Interviewer: The surface this binder covers is a patch of helices and loops on a bacterial cobyrinic acid a,c-diamide synthase. The binder is a helical minibinder of 64 residues.

The target sequence is: MNLLIEIRKRRAVTMVISLINQKGGVGKTTTAINLASCLSSSGQKTLLVDADPQGSATQWQATSENQEFNVMQLPLPDLHNQIKKHRHQFDHIVVDSPPALTQITQAIAAASDLAIIPLAPSSLDIFSSRETIQLVKDTRRNHRGLVAKLLVYRKIPGTRLAAEARDAINAYGLEVFDTEISQRIAYVEAIISGVSVLKYAPHSVAAEEIRSLCNEITGKRE

The starting binder is: NEKVIQKYFDFLYAAIAFILSYNLVKKKYGGLLPVTEEEVERAASNYEKMVKKLKEFIEEVKAS

Here is the predicted structure of the unmutated complex.
């Protein structure tokens, strides 16, 4: 089933992709920056919206060499109106949500075509994700075009996903990306160096994970 | 050993948050741009969090 391709086929405008989670520690801002970099390849124009009042992606942009995509800070409750104003200027808008469920988080979900919910595959992290998942499910009642997918985030690379964790994730009833993202030193080094991991370490496993995610979102296969 | 690795990454991400917030303050100060109290307090708060995560990592190494 290729719901992401279907979204692109029926759109006449920009695809809005959000990363939404309840807690930090799932590499959300790092993933958002690197996804925006990947979506900017092939001449596509991308905006990264930093909806976090702490402004981590905005701070990164201010001290980075990034020329691949635009970064804009919009930690506002009426964020969807602001995104609407920018839709005509970009092919993709990536939204980095705040780490807590807030009014801003609700506005992000309402503005999104695709909501990505990263979660670590531990019992505690899976259980903690239920409020975020419920917020997204509630949003779909009034925003019927919203697609939501879970993204497995591994805090320790190479660990096996236990059958119990897989069952609990699947019980939420959302689709799950085939791509998984793991914590890796390459992501840390890239952020500190002020570039995406695709530029910092283009042949690394980290870069391959980001390209795989980007391809799964855009429907391209390599 | 998995707990040691997790504490190390917790420290690294706290360090990133500090470095980013501190570099913004440093860049503005060096460029003679106004730095807000909020920006200074954010960098100071991130520094404290980084130190806390470093201590937790060191304790985990000692316990392993």
């Amino acid at each position: 089933m290729n719901l992401l391709i279907e979204i692109r086929k029926r759109r006449a405008v920009t695809m809005v992709i959000s990363l939404i989670n309840q807690k930090g520690g799932v590499g959300k801002t790092t993933t958002a920056i690197n996804l925006a970099s990947c979506l900017s390849s092939s001449g596509q124009k991308t905006l990264l919206v930093d909806a976090d009042p702490q402004g981590s992606a905005t701070q990164w942009q201010a001290t980075s060499e990034n020329q691949e995509f635009n970064v804009m800070q919009l930690p506002l409750p009426d964020l969807h109106n602001q995104i609407k104003k920018h839709r005509h200027q970009f092919d993709h808008i990536v939204v980095d949500s705040p780490p807590a469920l807030t009014q801003i988080t609700q506005a992000i979900a309402a503005a999104s075509d695709l909501a990505i919910i990263p979660l670590a595959p531990s019992s505690l992290d899976i259980f903690s994700s239920r409020e975020t998942i419920q917020l997204v499910k509630d949003t779909r009642r009034n925003h019927r075009g919203l697609v939501a997918k879970l993204l497995v985030y591994r805090k320790i690379p190479g660990t096996r996903l236990a059958a119990e964790a897989r069952d609990a994730i699947n019980a939420y009833g959302l689709e799950v990306f085939d791509t998984e993202i793991s914590q890796r030193i390459a992501y840390v080094e890239a952020i500190i160096s002020g570039v995406s991991v695709l530029k910092y370490a283009p042949h690394s496993v980290a870069a391959e994970e980001i390209r795989s995610l980007c391809n799964e979102i855009t429907g391209k296969r390599e | 050993n998995e707990k040691v690795i997790q504490k190390y990454f917790d420290f690294l991400y706290a360090a990133i948050a500090f470095i980013l917030s501190y570099n913004l303050v440093k860049k503005k100060y060096g460029g003679l741009l106004p730095v807000t109290e909020e920006e200074v307090e954010r960098a100071a708060s991130n520094y404290e969090k980084m130190v806390k995560k470093l201590k937790e990592f060191i304790e985990e190494v000692k316990a392993s």

How do they meet?

Designer: Mostly through the binder's first helix, which runs from the target's Ile156, past a nonpolar stretch around Ile185, Val188 and Ile192, to Trp60 and Thr63. The second helix reaches the target's Gln54. All structures and outcomes here are computed, and none is confirmed by experiment. Each design is built on the best so far, the reference, and compared with it.

Interviewer: The binder's Gln6 only grazes the target's Lys155. Is Gln6→Glu predicted to strengthen or weaken the complex?

Designer: To strengthen it, so this design becomes the reference. Glu6 rests against the target's Lys155 and Ile156, although the binder's Ser21 loses its hydrogen bond to the backbone of Gln59. A negative side chain near a positive lysine is the likely advantage.

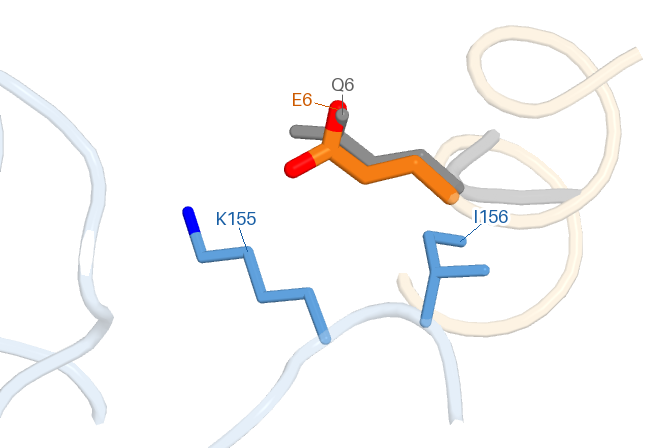
Gln6→Glu beside the target's Lys155 and Ile156, with the old side chain gray, the new one orange and target residues blue. Here and below, any dashes link polar atoms that lie close in one sampled model; a bond that most other predictions lack is treated as absent in the text.

Interviewer: The binder's Phe9 lies against the target's Gln183, Arg184 and Ile185, and its Asn23 against Thr63. With Phe9→Ser and Asn23→Thr together, is predicted binding tighter or looser?

Designer: Far looser, and the reference stays. No reliable bound arrangement emerges, so there are no new contacts to describe. I suspect the loss of the large aromatic ring, which serine cannot replace, but this design cannot separate the two swaps.

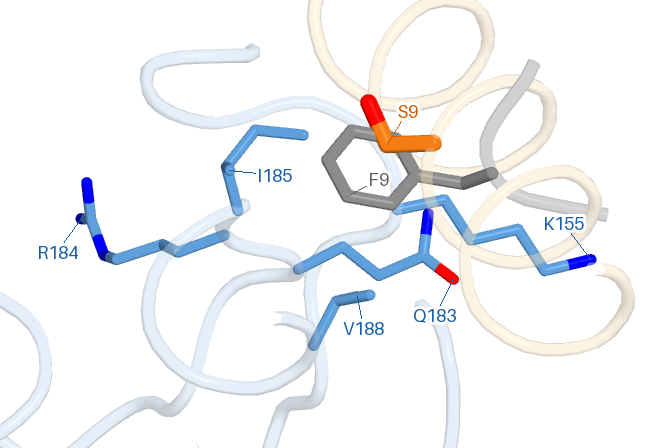
Phe9→Ser, laid onto the earlier design's pose, with the target's Lys155, Gln183, Arg184, Ile185 and Val188.

Interviewer: Next, Asn23→Gln comes with Lys49→Arg. Asn23 touches the target's Thr63, while Lys49, in the binder's second helix, has no lasting contact. What does the pair do to the modelled strength of the complex?

Designer: It weakens it, and neither swap is kept. Gln23 still meets Thr63, and Arg49 stays clear of the target. Both swaps preserve the general chemistry, and the contacts reveal neither the cause nor which swap is responsible.

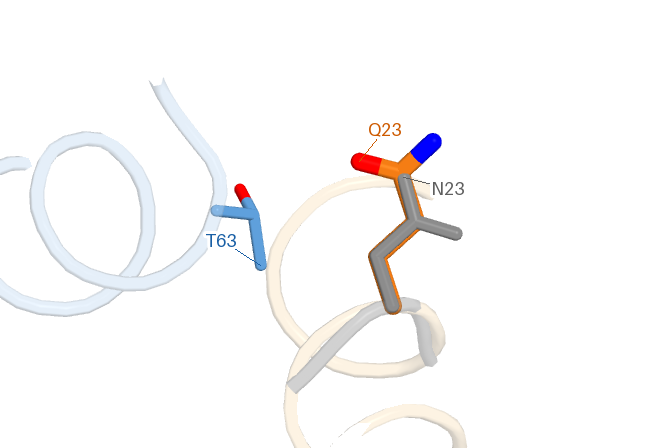
Asn23→Gln next to the target's Thr63.

Interviewer: The binder's Leu20 sits against the target's Trp60. In what direction, if any, does Leu20→Ser move predicted binding?

Designer: Steeply downward, so Leu20 stays. The variant has no dependable placement on the target. Leucine offers a greasy surface to the tryptophan ring, and a small, polar serine probably leaves that surface uncovered.

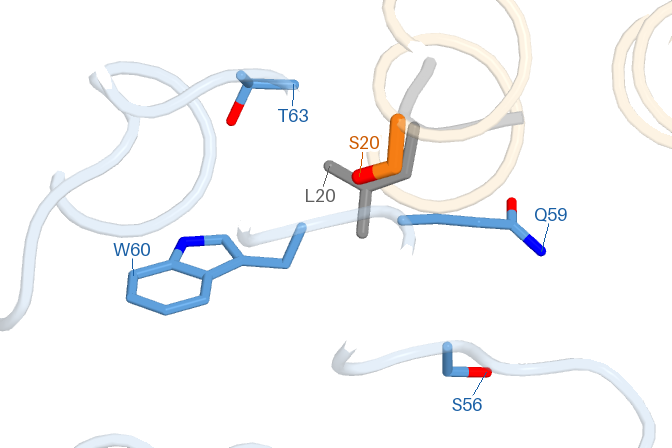
Leu20→Ser with the target's Ser56, Gln59, Trp60 and Thr63.

Interviewer: Ala17, within the binder's first helix, makes no consistent contact with the target. Is Ala17→Pro expected to impair binding?

Designer: No, predicted binding improves, and this is the new reference. Pro17 just brushes the target's Gln59. Elsewhere, the binder's Tyr13 gains contact with Val188, while its Ile16 loses contact with Ile192. Proline lacks the backbone hydrogen that a helix uses for bonding, so it is usually disruptive. Here it may bend the helix into a better fit, though the contacts alone don't establish that.

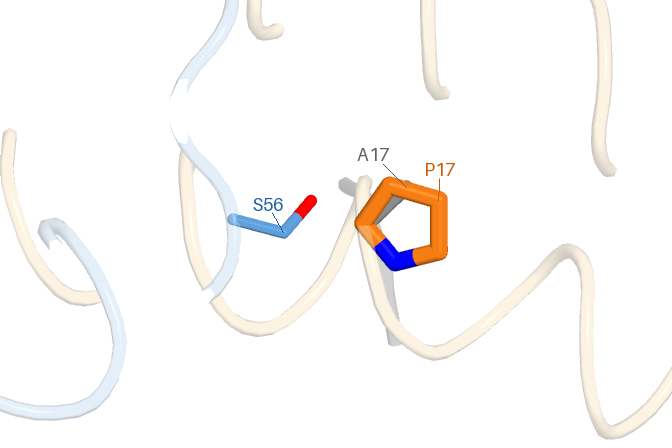
Ala17→Pro near the target's Ser56.

Interviewer: Back to the binder's Asn23, which leans on the target's Thr63. Does Asn23→Asp reduce the binder's computed hold?

Designer: Yes, the hold is reduced, and the swap is dropped. Asp23 hardly reaches Thr63. Aspartate is about the size of asparagine, so charge is the plausible difference: a carboxylate is costly to draw out of water without a good partner.

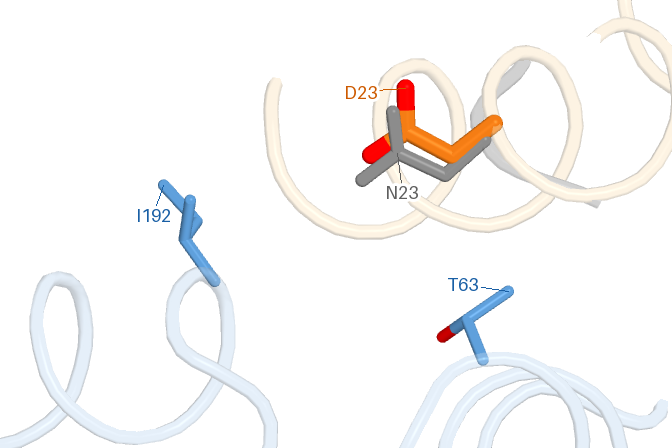
Asn23→Asp with the target's Thr63 and Ile192.

Interviewer: Phe9→His changes the binder's ring that covers the target's Gln183, Arg184 and Ile185. Does the modelled complex get stronger or weaker?

Designer: Much weaker, so Phe9 remains. His9 forms a hydrogen bond to the backbone of Lys155 and still meets Gln183, but no longer covers Arg184 or Ile185. The binder's Leu20 also picks up Ile191. These additions apparently cannot repay the loss of a broad nonpolar face. That reading also fits the earlier design containing Ser9.

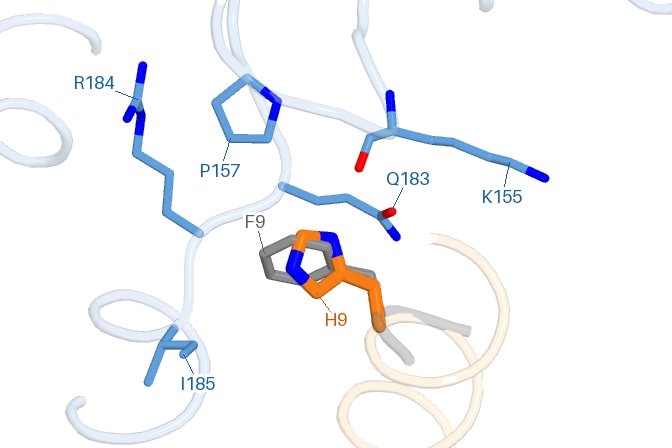
Phe9→His among the target's Lys155, Pro157, Gln183, Arg184 and Ile185.

Interviewer: The binder's Leu24 skims the target's Gln59, Ala62 and Thr63. Is the Leu24→Tyr design predicted to bind more tightly or more loosely?

Designer: More tightly, and it takes over as the reference. Tyr24 settles onto Gln59 and Ala62, and the binder's Lys27 now lies against Thr63. The longer, flat side chain probably spans a gap that leucine leaves, with a hydroxyl that tolerates this partly polar surface.

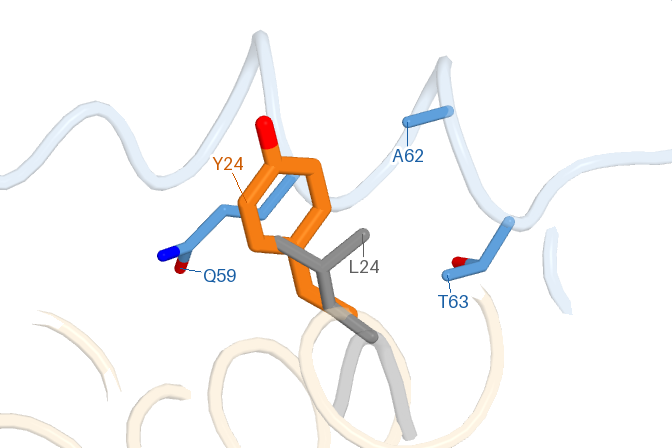
Leu24→Tyr beside the target's Gln59, Ala62 and Thr63.

Interviewer: In this reference, the binder's Glu6 rests on the target's Ile156. What does Glu6→Arg do to the predicted strength of the complex?

Designer: It weakens it, so Glu6 is retained. Arg6 lies against the target's Lys155, bringing positive charges close together. Repulsion is the likely cost, and the whole series agrees: the predictions prefer negative glutamate here to both neutral glutamine and positive arginine.

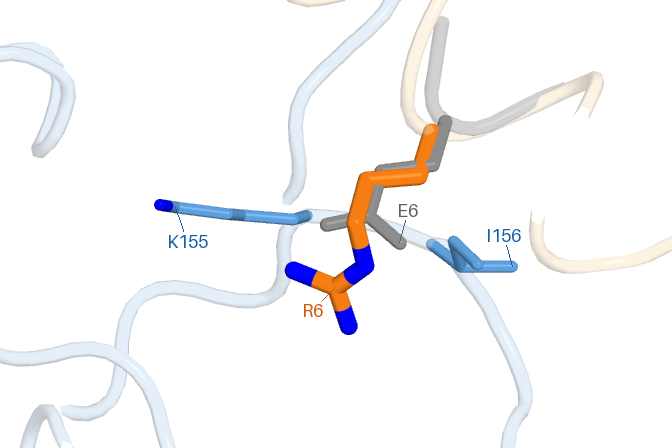
Glu6→Arg with the target's Lys155 and Ile156.

Interviewer: The binder's Asn23 still contacts the target's Thr63. Which way, if either, does Asn23→Arg shift expected binding?

Designer: It stays about where it is, and the reference is unchanged. Arg23 keeps Thr63, extends to the target's Ile192 and forms a hydrogen bond to that residue's backbone. Perhaps the cost of pinning down a long, flexible side chain cancels the gain. Extra contacts do not guarantee a better prediction.

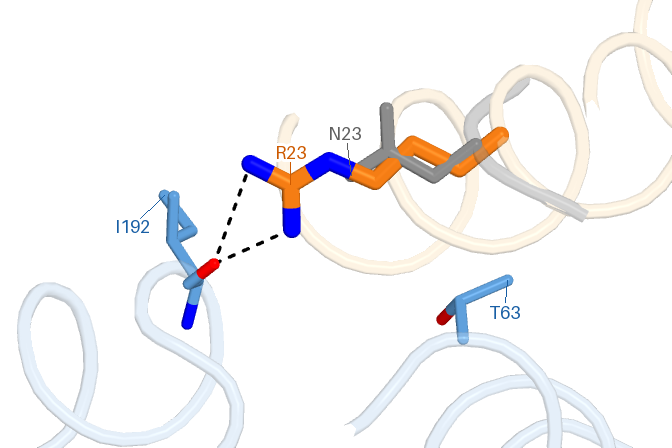
Asn23→Arg with the target's Thr63 and Ile192.

Interviewer: Now Asn23→Arg is paired with Gly30→Gln. Asn23 touches the target's Thr63, and Gly30, at the end of the binder's first helix, has no regular partner. Does the pair impair computed binding?

Designer: No, it improves it, and both swaps enter the reference. Arg23 makes the same contacts as before, and Gln30 stays off the target. The binder's Arg42 gains a hydrogen bond to the backbone of Pro53, while its Phe9 loses contact with Pro157 and its Tyr13 loses a hydrogen bond to the backbone of Arg184. Since Arg23 alone changes little, Gln30 seems to matter, by itself or in combination. Glutamine favors helices more than glycine does, so it may steady this end.

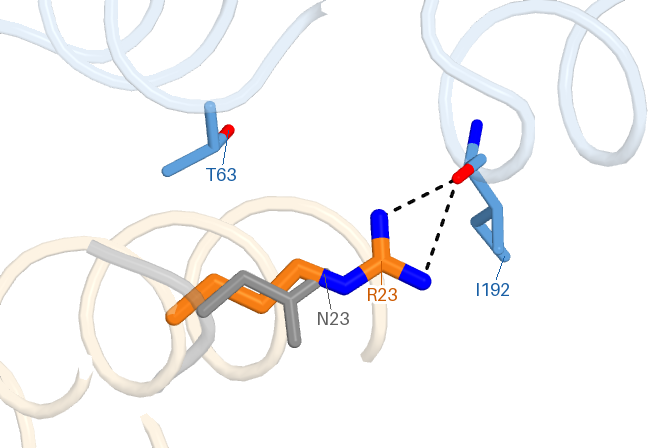
Asn23→Arg, from the paired design, with the target's Thr63 and Ile192.

Interviewer: In the binder's second helix, Asn46 has a hydrogen bond to the target's Gln54. Does Asn46→Pro lessen the predicted hold?

Designer: Yes, greatly, and Asn46 stays. Pro46 scarcely meets Gln54, and the binder's Arg42 loses its bond to the backbone of Pro53. The binder's Leu20 gains contact with Ile191 and its Ser21 a hydrogen bond to Gln59, but these don't make up the difference. Proline removes a bonding side chain and may also distort the helix. Unlike at position 17, it replaces a residue with a direct job at the interface.

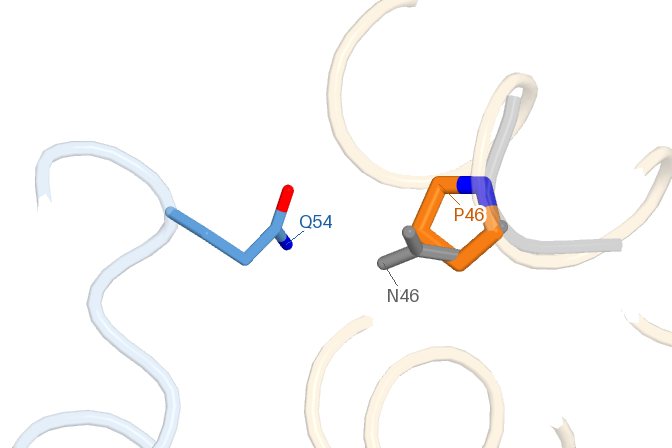
Asn46→Pro beside the target's Gln54.

Interviewer: Val61, near the end of the binder's second helix, has no persistent target contact. Should Val61→Ile strengthen or weaken the complex?

Designer: It is predicted to do neither, so the reference stands. Ile61 is also away from the target, where one extra carbon presumably matters little.

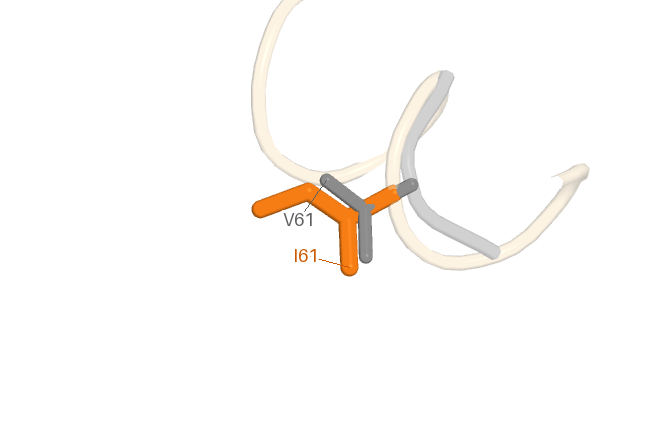
Val61→Ile, with no target residue close enough to be drawn.

Interviewer: The binder's Leu12 nestles against the target's Val188. With Leu12→Met, is modelled binding tighter or looser?

Designer: It is about the same, and Leu12 is kept. Met12 reaches both Ile185 and Val188. The binder's Tyr8 gains Ile185, Phe9 regains Pro157, and Tyr13 recovers its bond to the backbone of Arg184. Meanwhile its Ile16 loses Ile191, Lys27 loses its packing against Thr63, and Arg42 loses its bond to Pro53. It looks like an even trade, with either nonpolar side chain suiting the spot.

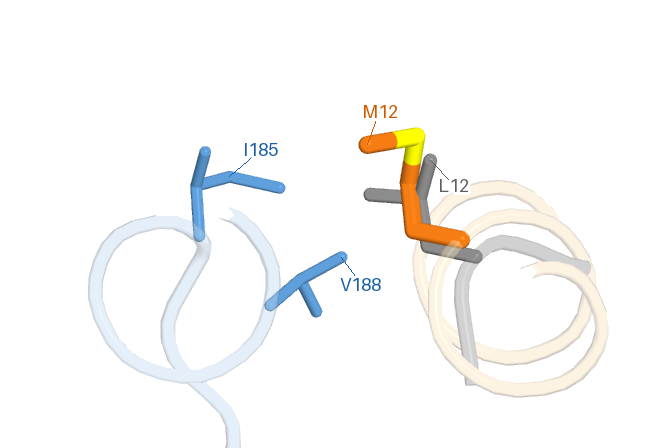
Leu12→Met with the target's Ile185 and Val188.

Interviewer: Leu32→Gly, in the binder's loop, comes with Phe57→Leu, in its second helix. Neither original residue has a stable target contact. What happens to the computed strength of the complex?

Designer: Nothing notable, and neither is carried forward. Gly32 and Leu57 stay away from the target too, which probably explains it. That doesn't show that they are harmless to the binder's own fold.

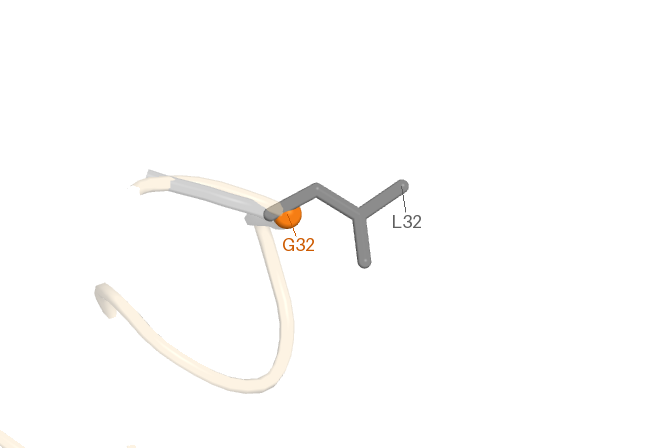
Leu32→Gly, with no target residue near enough to be shown.

Interviewer: Which design is best overall?

Designer: The one carrying Gln6→Glu, Ala17→Pro, Asn23→Arg, Leu24→Tyr and Gly30→Gln. It is predicted to bind far better than the start, with a confidently modelled interface.

Its sequence is: NEKVIEKYFDFLYAAIPFILSYRYVKKKYQGLLPVTEEEVERAASNYEKMVKKLKEFIEEVKAS

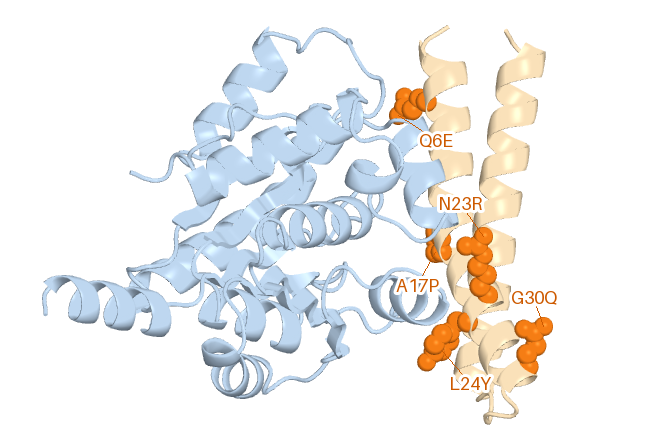
The whole final complex, with the target pale blue, the binder pale orange and side chains that differ from the start as orange spheres.

Interviewer: So what does this target want from a binder?

Designer: The predictions favor a long helix with a nonpolar face. The clearest needs are a large hydrophobic ring at binder position 9, over the target's Gln183, Arg184 and Ile185, and a leucine-like side chain at 20, against Trp60. Between them, leucine or methionine serves at 12, while Tyr13, Ile16 and Ile19 cover the target's Val188, Ile191 and Ile192, though those positions are not varied here.

Around that core, the predictions favor a negative charge at 6 near the target's Lys155, tyrosine at 24 over Gln59 and Ala62, and a hydrogen-bonding side chain at 46 for Gln54. Asparagine or arginine suits 23. Proline at 17, and glutamine at 30 alongside Arg23, seem to help indirectly. The things to avoid are smaller, polar residues at 9 or 20, a positive charge at 6, aspartate at 23 and proline at 46.